Student: The target is NLP/P60 from Chlorobium, possibly a single domain of it: MQKFFVHVTQYFGTRYRSGGQTPAGFDCSGFVRFMFSKVFNMELPRSSREMAAIGNKIAKNELQPGDLVFFQTSGSRINHVGIFIGNDTFVHSSLTKGITEDQLKQNYYEKRFAGAVRLFDAYSGIKQKSAEIDSEPS

The starting binder is an antibody Fv: VH: QVQLVESGPGLVQPSQSLSITCTVSGFSLTDYQIHWVRQSPGKGLEWLGVISLGVFTYYNAAFISRLSITKDNSKSQVFFKMNSLQPNDTAVYYCDRRRGGGGGDDYWGQGTLVTVSA VL: DVLMTQSPLSLPVSLGDQASISCRSSQTQSDDYSRNLFEWYLQKPGQSPKLLIYKASNRAYGVPDRFSGSGSGTDFTLKISRVEAEDLGVYYCFQLVGSSFTFGGGTKLEIK

Predicted complex (target, then binder):
Amino acid sequence: MQKFFVHVTQYFGTRYRSGGQTPAGFDCSGFVRFMFSKVFNMELPRSSREMAAIGNKIAKNELQPGDLVFFQTSGSRINHVGIFIGNDTFVHSSLTKGITEDQLKQNYYEKRFAGAVRLFDAYSGIKQKSAEIDSEPS
Amino acid sequence: QVQLVESGPGLVQPSQSLSITCTVSGFSLTDYQIHWVRQSPGKGLEWLGVISLGVFTYYNAAFISRLSITKDNSKSQVFFKMNSLQPNDTAVYYCDRRRGGGGGDDYWGQGTLVTVSA
Amino acid sequence: DVLMTQSPLSLPVSLGDQASISCRSSQTQSDDYSRNLFEWYLQKPGQSPKLLIYKASNRAYGVPDRFSGSGSGTDFTLKISRVEAEDLGVYYCFQLVGSSFTFGGGTKLEIK
Repeated sequence: MQKFFVHVTQYFGTRYRSGGQTPAGFDCSGFVRFMFSKVFNMELPRSSREMAAIGNKIAKNELQPGDLVFFQTSGSRINHVGIFIGNDTFVHSSLTKGITEDQLKQNYYEKRFAGAVRLFDAYSGIKQKSAEIDSEPS
Repeated sequence: QVQLVESGPGLVQPSQSLSITCTVSGFSLTDYQIHWVRQSPGKGLEWLGVISLGVFTYYNAAFISRLSITKDNSKSQVFFKMNSLQPNDTAVYYCDRRRGGGGGDDYWGQGTLVTVSA
Repeated sequence: DVLMTQSPLSLPVSLGDQASISCRSSQTQSDDYSRNLFEWYLQKPGQSPKLLIYKASNRAYGVPDRFSGSGSGTDFTLKISRVEAEDLGVYYCFQLVGSSFTFGGGTKLEIK
């Protein structure tokens, strides 16, 4: 995870762009999708709502670095996503600050928190089932 | 108006620790990351580590066992500590303000020479 | 294990000449992504390094248009169309490759 986060730091300050998926400008899910694609070769769904439906659901008090965190910033649907990096902090494409860090306990984000998922536990669990489903030649 | 100034001990004895303070002005440490780089005649420029806007630090693998970077946002100071110095650690040490990877916001301090006596 | 190799190590020129400096990475990443993470620095005598080119081809603020950067993958080039006295110094490439931030060894641009 530290390798992934060092790459994230290269994009701090990149401006928010609705529909953006490149370093010319990112929207919230476009940034998350770009980073996972370029660093891990993982293709995530395009929208924050779709991202919230994959992986293992994670309780707020069980967050670990790399978990995706979701918010309802306008209305009643998930419409914002970030990446938790530890110590109550997440990275995201902010409408006002571009790629930046913000805190979950900050009043604005605390009131709008809408869930979290862990992607790597899902992959780890699949790889660790070789004893039940052995695809190797026997 | 953006300024970074490194303040260090100048001379260090072998096996001792190095502490350098980077004092910044004209910007907030909550908005910018600070990188550390050193320069020596034998090795040229070497990237040492970074402290992000908040909690994230990352170190060059060759230095991770003896390097610690911390900061105090309210004092506008970044602290560089490296343990177990040897003569080949003699170098000019720089702090460098960056927003992200490149583009217009790259400001360096003047550097501070650290000499490790033989 | 990432190595950034610059060529040449020393480049003597006459004022007004073209100059070309190469940088090669020992490891690759995708062409577009490698360009996003690649920079050139100039260190003039007695000064700190200063950013010259970022994202492989973009000039930093105040850098004259006689400087141009190009390349992708593992191979990057800096060109100076007409060398001036203020261009003298040591040029360094710099890149984040995998998990390693690495400077090149430097190219000294000097007058014949």

How does it sit?

Tutor: Every structure and binding effect here comes from computation, not experiment. H: and L: mark the antibody's heavy and light chains, each numbered sequentially; unprefixed residues are the target's.

Both chains meet the target helix running from Gln2 to Tyr11. CDR-L3 lies against Lys3, Val6, His7 and Gln10, while CDR-L1 also reaches Phe34 and Lys38. CDR-H2 bridges from the helix to loop residue Phe12 and strand residues Ile85 and Glu101.

Student: Each step makes a swap in the running best. What does H:p.Ser52Phe do in CDR-H2?

Tutor: That variant is expected to be a much weaker binder. The serine hydrogen-bonds to Glu101, and with phenylalanine no reliable pose emerges. The ring cannot make that bond and probably needs more room than is available.

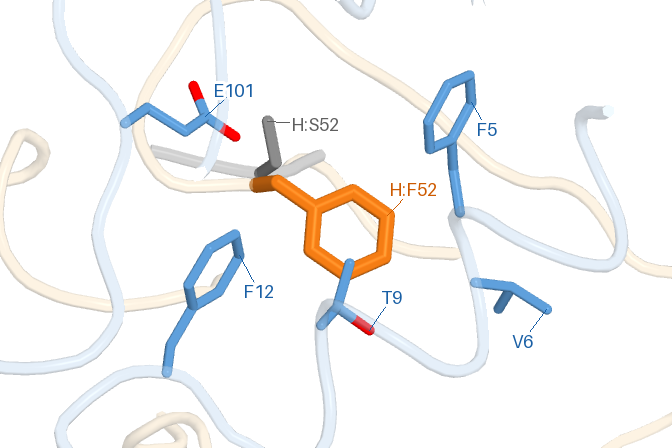
H:p.Ser52Phe is overlaid on the earlier pose near Thr9, Phe12 and Glu101, with the old side chain gray, the new one orange and target residues blue. These views use one predicted model apiece and draw its polar contacts as dashes; a bond that most other predictions lack is treated as absent in the text.

Student: And L:p.Gly98Val, in CDR-L3?

Tutor: The calculation strongly disfavors it. Glycine's backbone hydrogen-bonds to His7, whereas the valine variant cannot be placed with confidence. A branched side chain may crowd the helix or resist a backbone shape that glycine adopts easily.

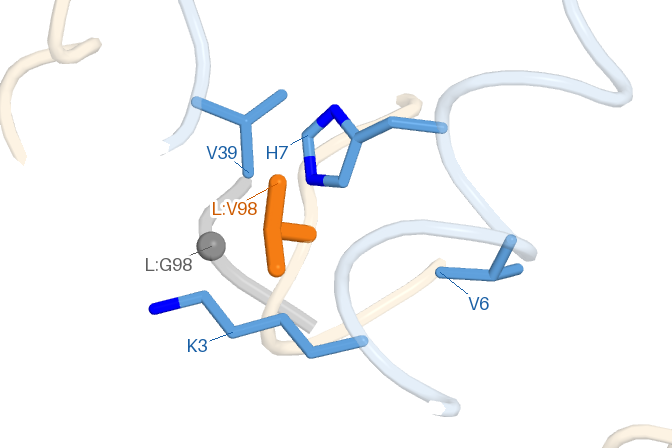
L:p.Gly98Val is superimposed on the earlier pose beside Lys3, Val6, His7 and Val39.

Student: What about L:p.Phe101Gln in the same loop?

Tutor: The modelled interface deteriorates sharply. The ring rests against Val6 and Gln10; with glutamine, the docking becomes uncertain. A flexible polar chain is presumably a poor substitute for a broad hydrophobic surface here.

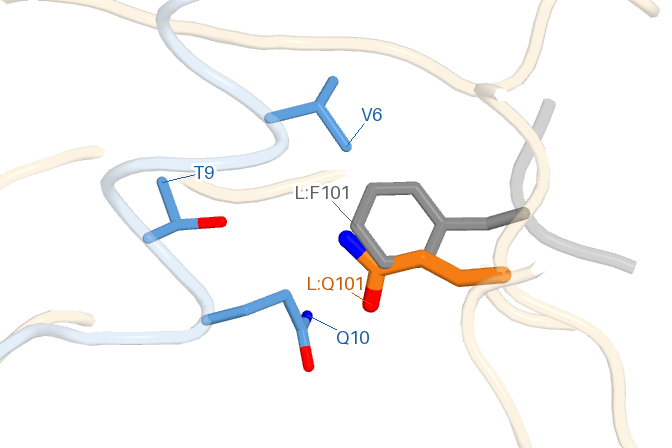
L:p.Phe101Gln appears with Val6, Thr9 and Gln10.

Student: How does H:p.Leu53Pro fare in CDR-H2?

Tutor: It is heavily disfavored by the calculation. Leucine leans on Phe12, and proline yields no trustworthy arrangement. Besides having less reach, proline constrains the backbone, which could disturb H:Ser52 and H:Gly54, both bonded to Glu101.

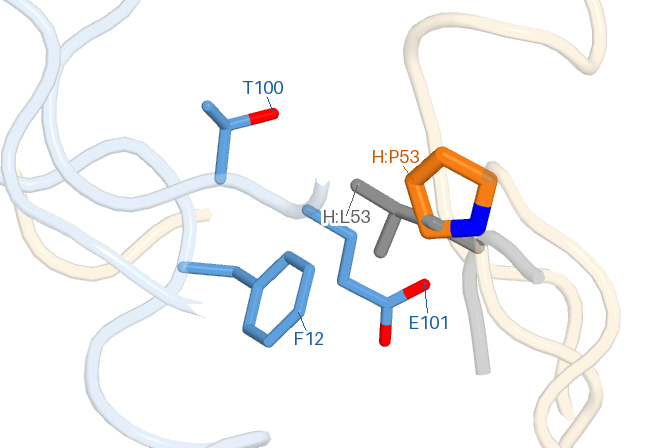
H:p.Leu53Pro is shown with Phe12, Thr100 and Glu101.

Student: What happens with H:p.Phe56Asn, also in CDR-H2?

Tutor: The modelled interface improves, and this becomes the running best. Phenylalanine lies against Gln2, Phe5, Val6 and Thr9. Asparagine instead touches Ile85 and hydrogen-bonds to Asn87 and the Gly86 backbone, a natural role for an amide that both donates and accepts.

The pose also shifts: H:Gln33 gains packing against Thr9 and Phe12, H:Leu53 reaches Thr100, and H:Arg99 leaves Gly13. The benefit may come from this reseating as well as the new bonds.

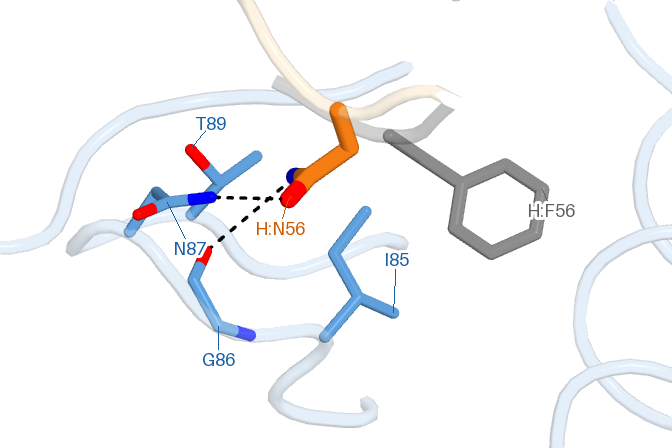
H:p.Phe56Asn is shown near Ile85, Gly86, Asn87 and Thr89, with the old binder overlaid on the new pose.

Student: On that background, what does H:p.Leu53Asp do?

Tutor: It is expected to give a weaker binder. Leucine now contacts Phe12, Thr100 and Glu101. Aspartate hydrogen-bonds to Thr100 but brings negative charge close to Glu101. Elsewhere, the H:Thr30 backbone bonds to Lys97, H:Tyr58 trades Gln2 for Thr9, and H:Asn56 loses its Gly86 bond. Repulsion and lost packing likely outweigh the gains.

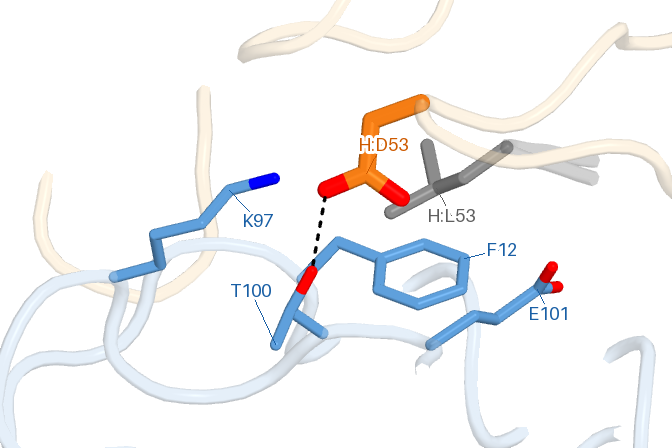
H:p.Leu53Asp is drawn with Phe12, Lys97, Thr100 and Glu101.

Student: And the opposite charge, H:p.Leu53Arg?

Tutor: The calculation disfavors that too. Arginine bonds to Thr100 but approaches the positive Lys97. Leucine's packing disappears, as does the H:Gln33 contact with Phe12. With Lys97 and Glu101 both nearby, either charge seems to meet repulsion.

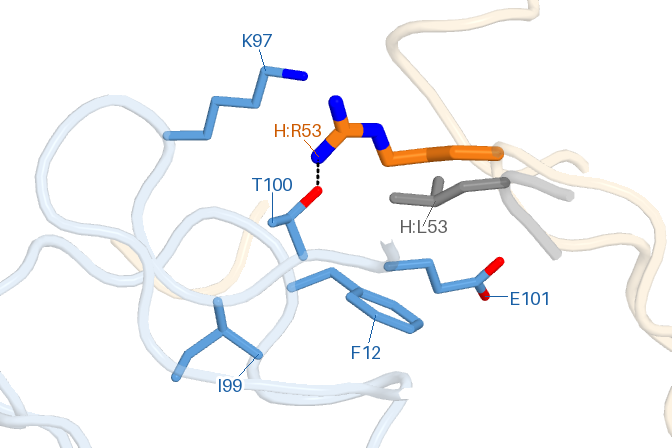
H:p.Leu53Arg appears among Phe12, Lys97, Ile99, Thr100 and Glu101.

Student: What about H:p.Leu53His?

Tutor: Here the modelled interface deteriorates greatly. Histidine keeps leucine's partners and adds hydrogen bonds to Thr100 and the Glu101 backbone, so its own contacts do not explain the result. Although H:Tyr58 gains Thr9, H:Gln33 loses Phe12, H:Val55 loses Asn87, and H:Asn56 loses its Gly86 bond. Accommodating the ring may unsettle the neighbors.

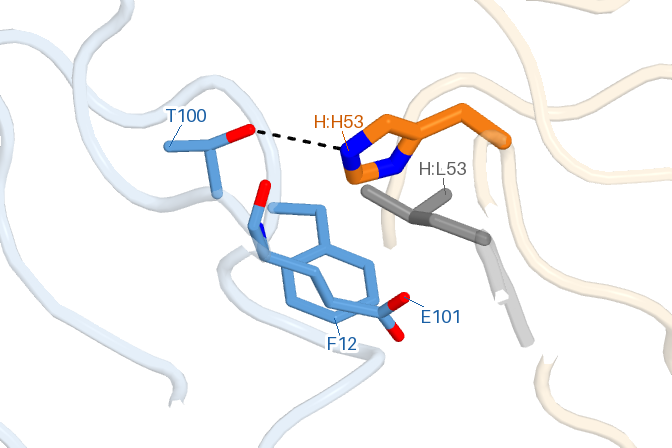
H:p.Leu53His is pictured beside Phe12, Thr100 and Glu101.

Student: In CDR-L3, how does L:p.Ser99Lys turn out?

Tutor: A weaker binder is expected. Both residues touch Gln2 and Lys3, but serine's backbone hydrogen bond to Gln2 is lost, while L:Asn36 gains contact with Pro23. Positive charge beside Lys3 may be unwelcome.

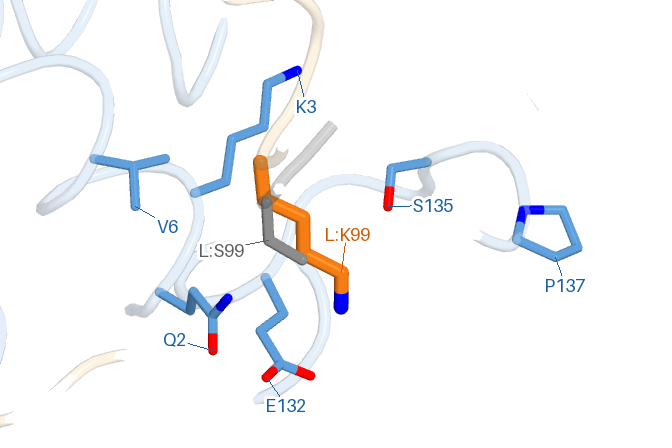
L:p.Ser99Lys is shown with target residues including Gln2, Lys3 and Val6.

Student: What does H:p.Tyr58Asp do in CDR-H2?

Tutor: This swap is strongly disfavored by the calculation. Tyrosine covers Gln2, Phe5 and Val6, and the aspartate variant has no dependable pose. A short, charged side chain probably suits this largely hydrophobic patch poorly.

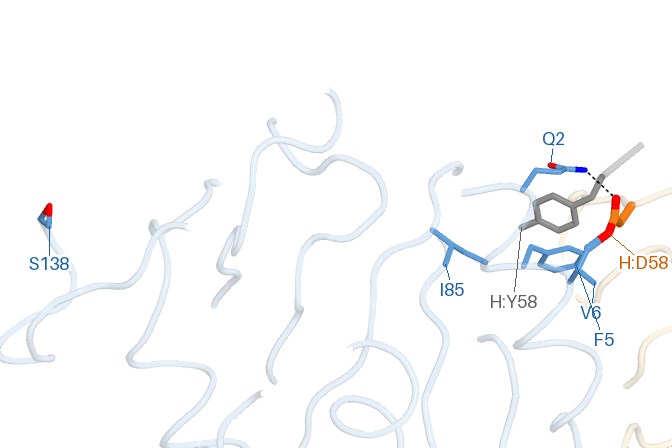
H:p.Tyr58Asp appears with target residues including Gln2, Phe5, Val6 and Ile85.

Student: And L:p.Asn36Glu, in CDR-L1?

Tutor: The calculation favors it, so it joins H:p.Phe56Asn in the running best. Asparagine only grazes Gln10 and Tyr11, whereas glutamate settles against Pro23 in a target loop. No salt bridge appears, so extra reach may matter more than charge.

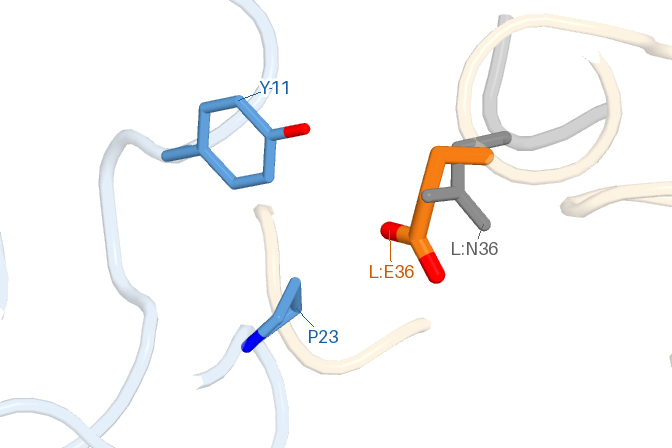
L:p.Asn36Glu is drawn beside Tyr11 and Pro23.

Student: What comes of H:p.Asn56Asp?

Tutor: The modelled interface deteriorates, and asparagine stays. Aspartate retains the Ile85 contact and the Asn87 bond, but loses the Gly86 backbone bond and sits near the negative Glu101. Since the shapes are so similar, the likely causes are repulsion and the missing amide donor.

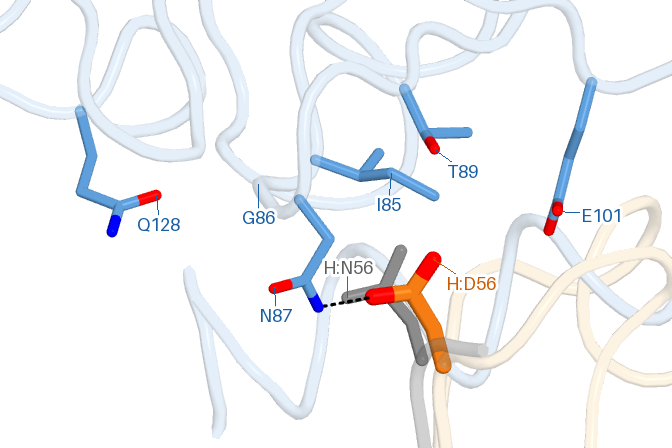
H:p.Asn56Asp is shown with target residues including Ile85, Gly86, Asn87 and Glu101.

Student: How about L:p.Ser99Arg?

Tutor: It is expected to make a weaker binder. In the current running best, serine simply touches Lys3, and so does arginine, leaving no explanation in the contacts. Together with the lysine step, this suggests that long, positive side chains fit poorly here.

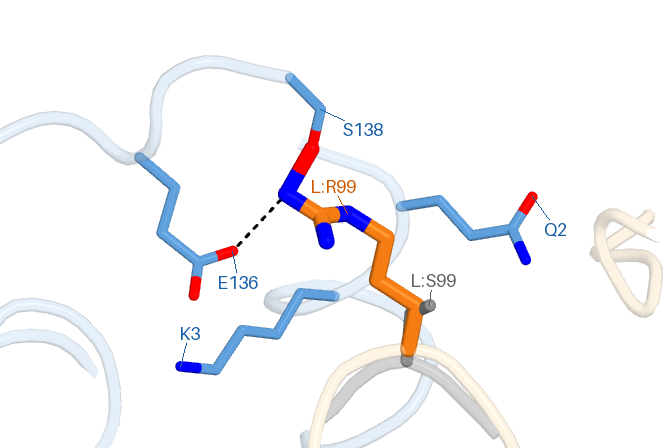
L:p.Ser99Arg is pictured with Gln2, Lys3, Glu136 and Ser138.

Student: What does H:p.Gln33Val do in CDR-H1?

Tutor: This variant is expected to be a stronger binder and becomes the running best. Glutamine contacts Thr9 and Phe12, hydrogen-bonding to both the side chain and backbone of Thr9. Valine keeps only the Phe12 contact, while L:Glu36 gains a hydrogen bond to Tyr11. Burying a polar group means stripping away its water, so a compact hydrophobe may serve better despite the lost bonds. The light chain's new bond may help too.

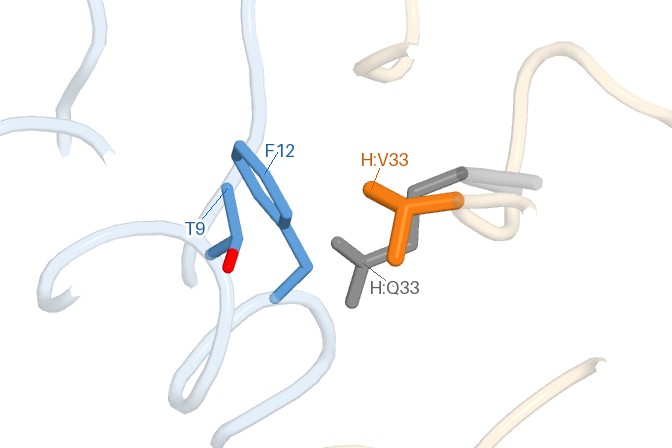
H:p.Gln33Val appears next to Thr9 and Phe12.

Student: And H:p.Ser52Thr?

Tutor: The modelled interface is essentially unchanged, so serine stays. Threonine preserves the hydrogen bond to Glu101. Set against the phenylalanine step, this suggests that a small hydroxyl-bearing residue suits the position, with room for an extra methyl group.

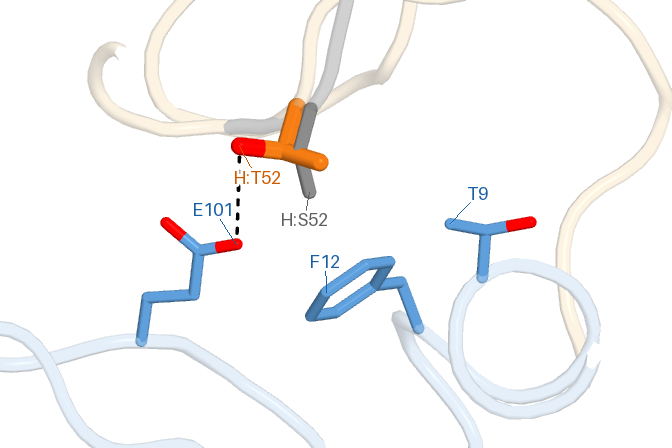
H:p.Ser52Thr is drawn with Thr9, Phe12 and Glu101.

Student: Which design comes out best overall?

Tutor: The one carrying H:p.Phe56Asn, L:p.Asn36Glu and H:p.Gln33Val. Its interface is confidently predicted, and it is expected to be a much stronger binder than the start.

Its sequence is: VH: QVQLVESGPGLVQPSQSLSITCTVSGFSLTDYVIHWVRQSPGKGLEWLGVISLGVNTYYNAAFISRLSITKDNSKSQVFFKMNSLQPNDTAVYYCDRRRGGGGGDDYWGQGTLVTVSA VL: DVLMTQSPLSLPVSLGDQASISCRSSQTQSDDYSRELFEWYLQKPGQSPKLLIYKASNRAYGVPDRFSGSGSGTDFTLKISRVEAEDLGVYYCFQLVGSSFTFGGGTKLEIK

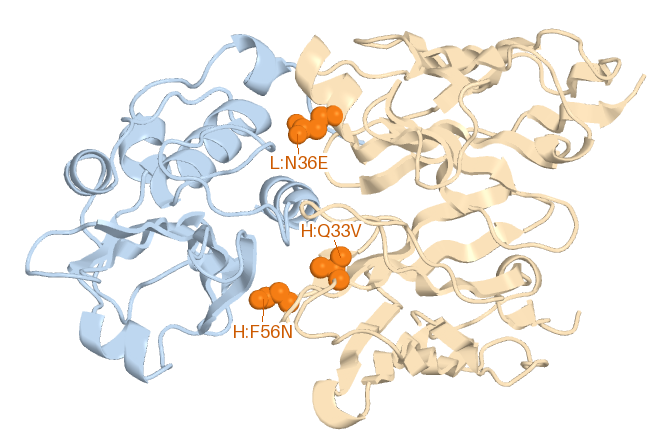
The final complex shows the target in pale blue and the binder in pale orange, with side chains that differ from the start as orange spheres.

Student: So what does this target want from a binder?

Tutor: Along the helix, the predictions favor aromatic cover: H:Tyr58 over Gln2, Phe5, Val6 and Thr9, and L:Phe101 against Val6 and Gln10. They also favor keeping L:Gly98 and L:Ser99 small beside His7 and Lys3. L:Tyr33, L:Leu96 and CDR-H3 contribute contacts too, though no swap tests them.

Around Phe12, they favor modest aliphatic side chains, H:Val33 and H:Leu53. The preferred polar groups are a small hydroxyl at H:Ser52 for Glu101, a neutral amide at H:Asn56 for Gly86 and Asn87, and the longer L:Glu36 reaching Tyr11 and Pro23.

They disfavor bulk at H:Ser52 or L:Gly98, polar replacements for H:Tyr58 or L:Phe101, proline or histidine at H:Leu53, and like charges near Glu101, Lys97 or Lys3. An added hydrogen bond is no guarantee of a predicted gain when nearby packing suffers.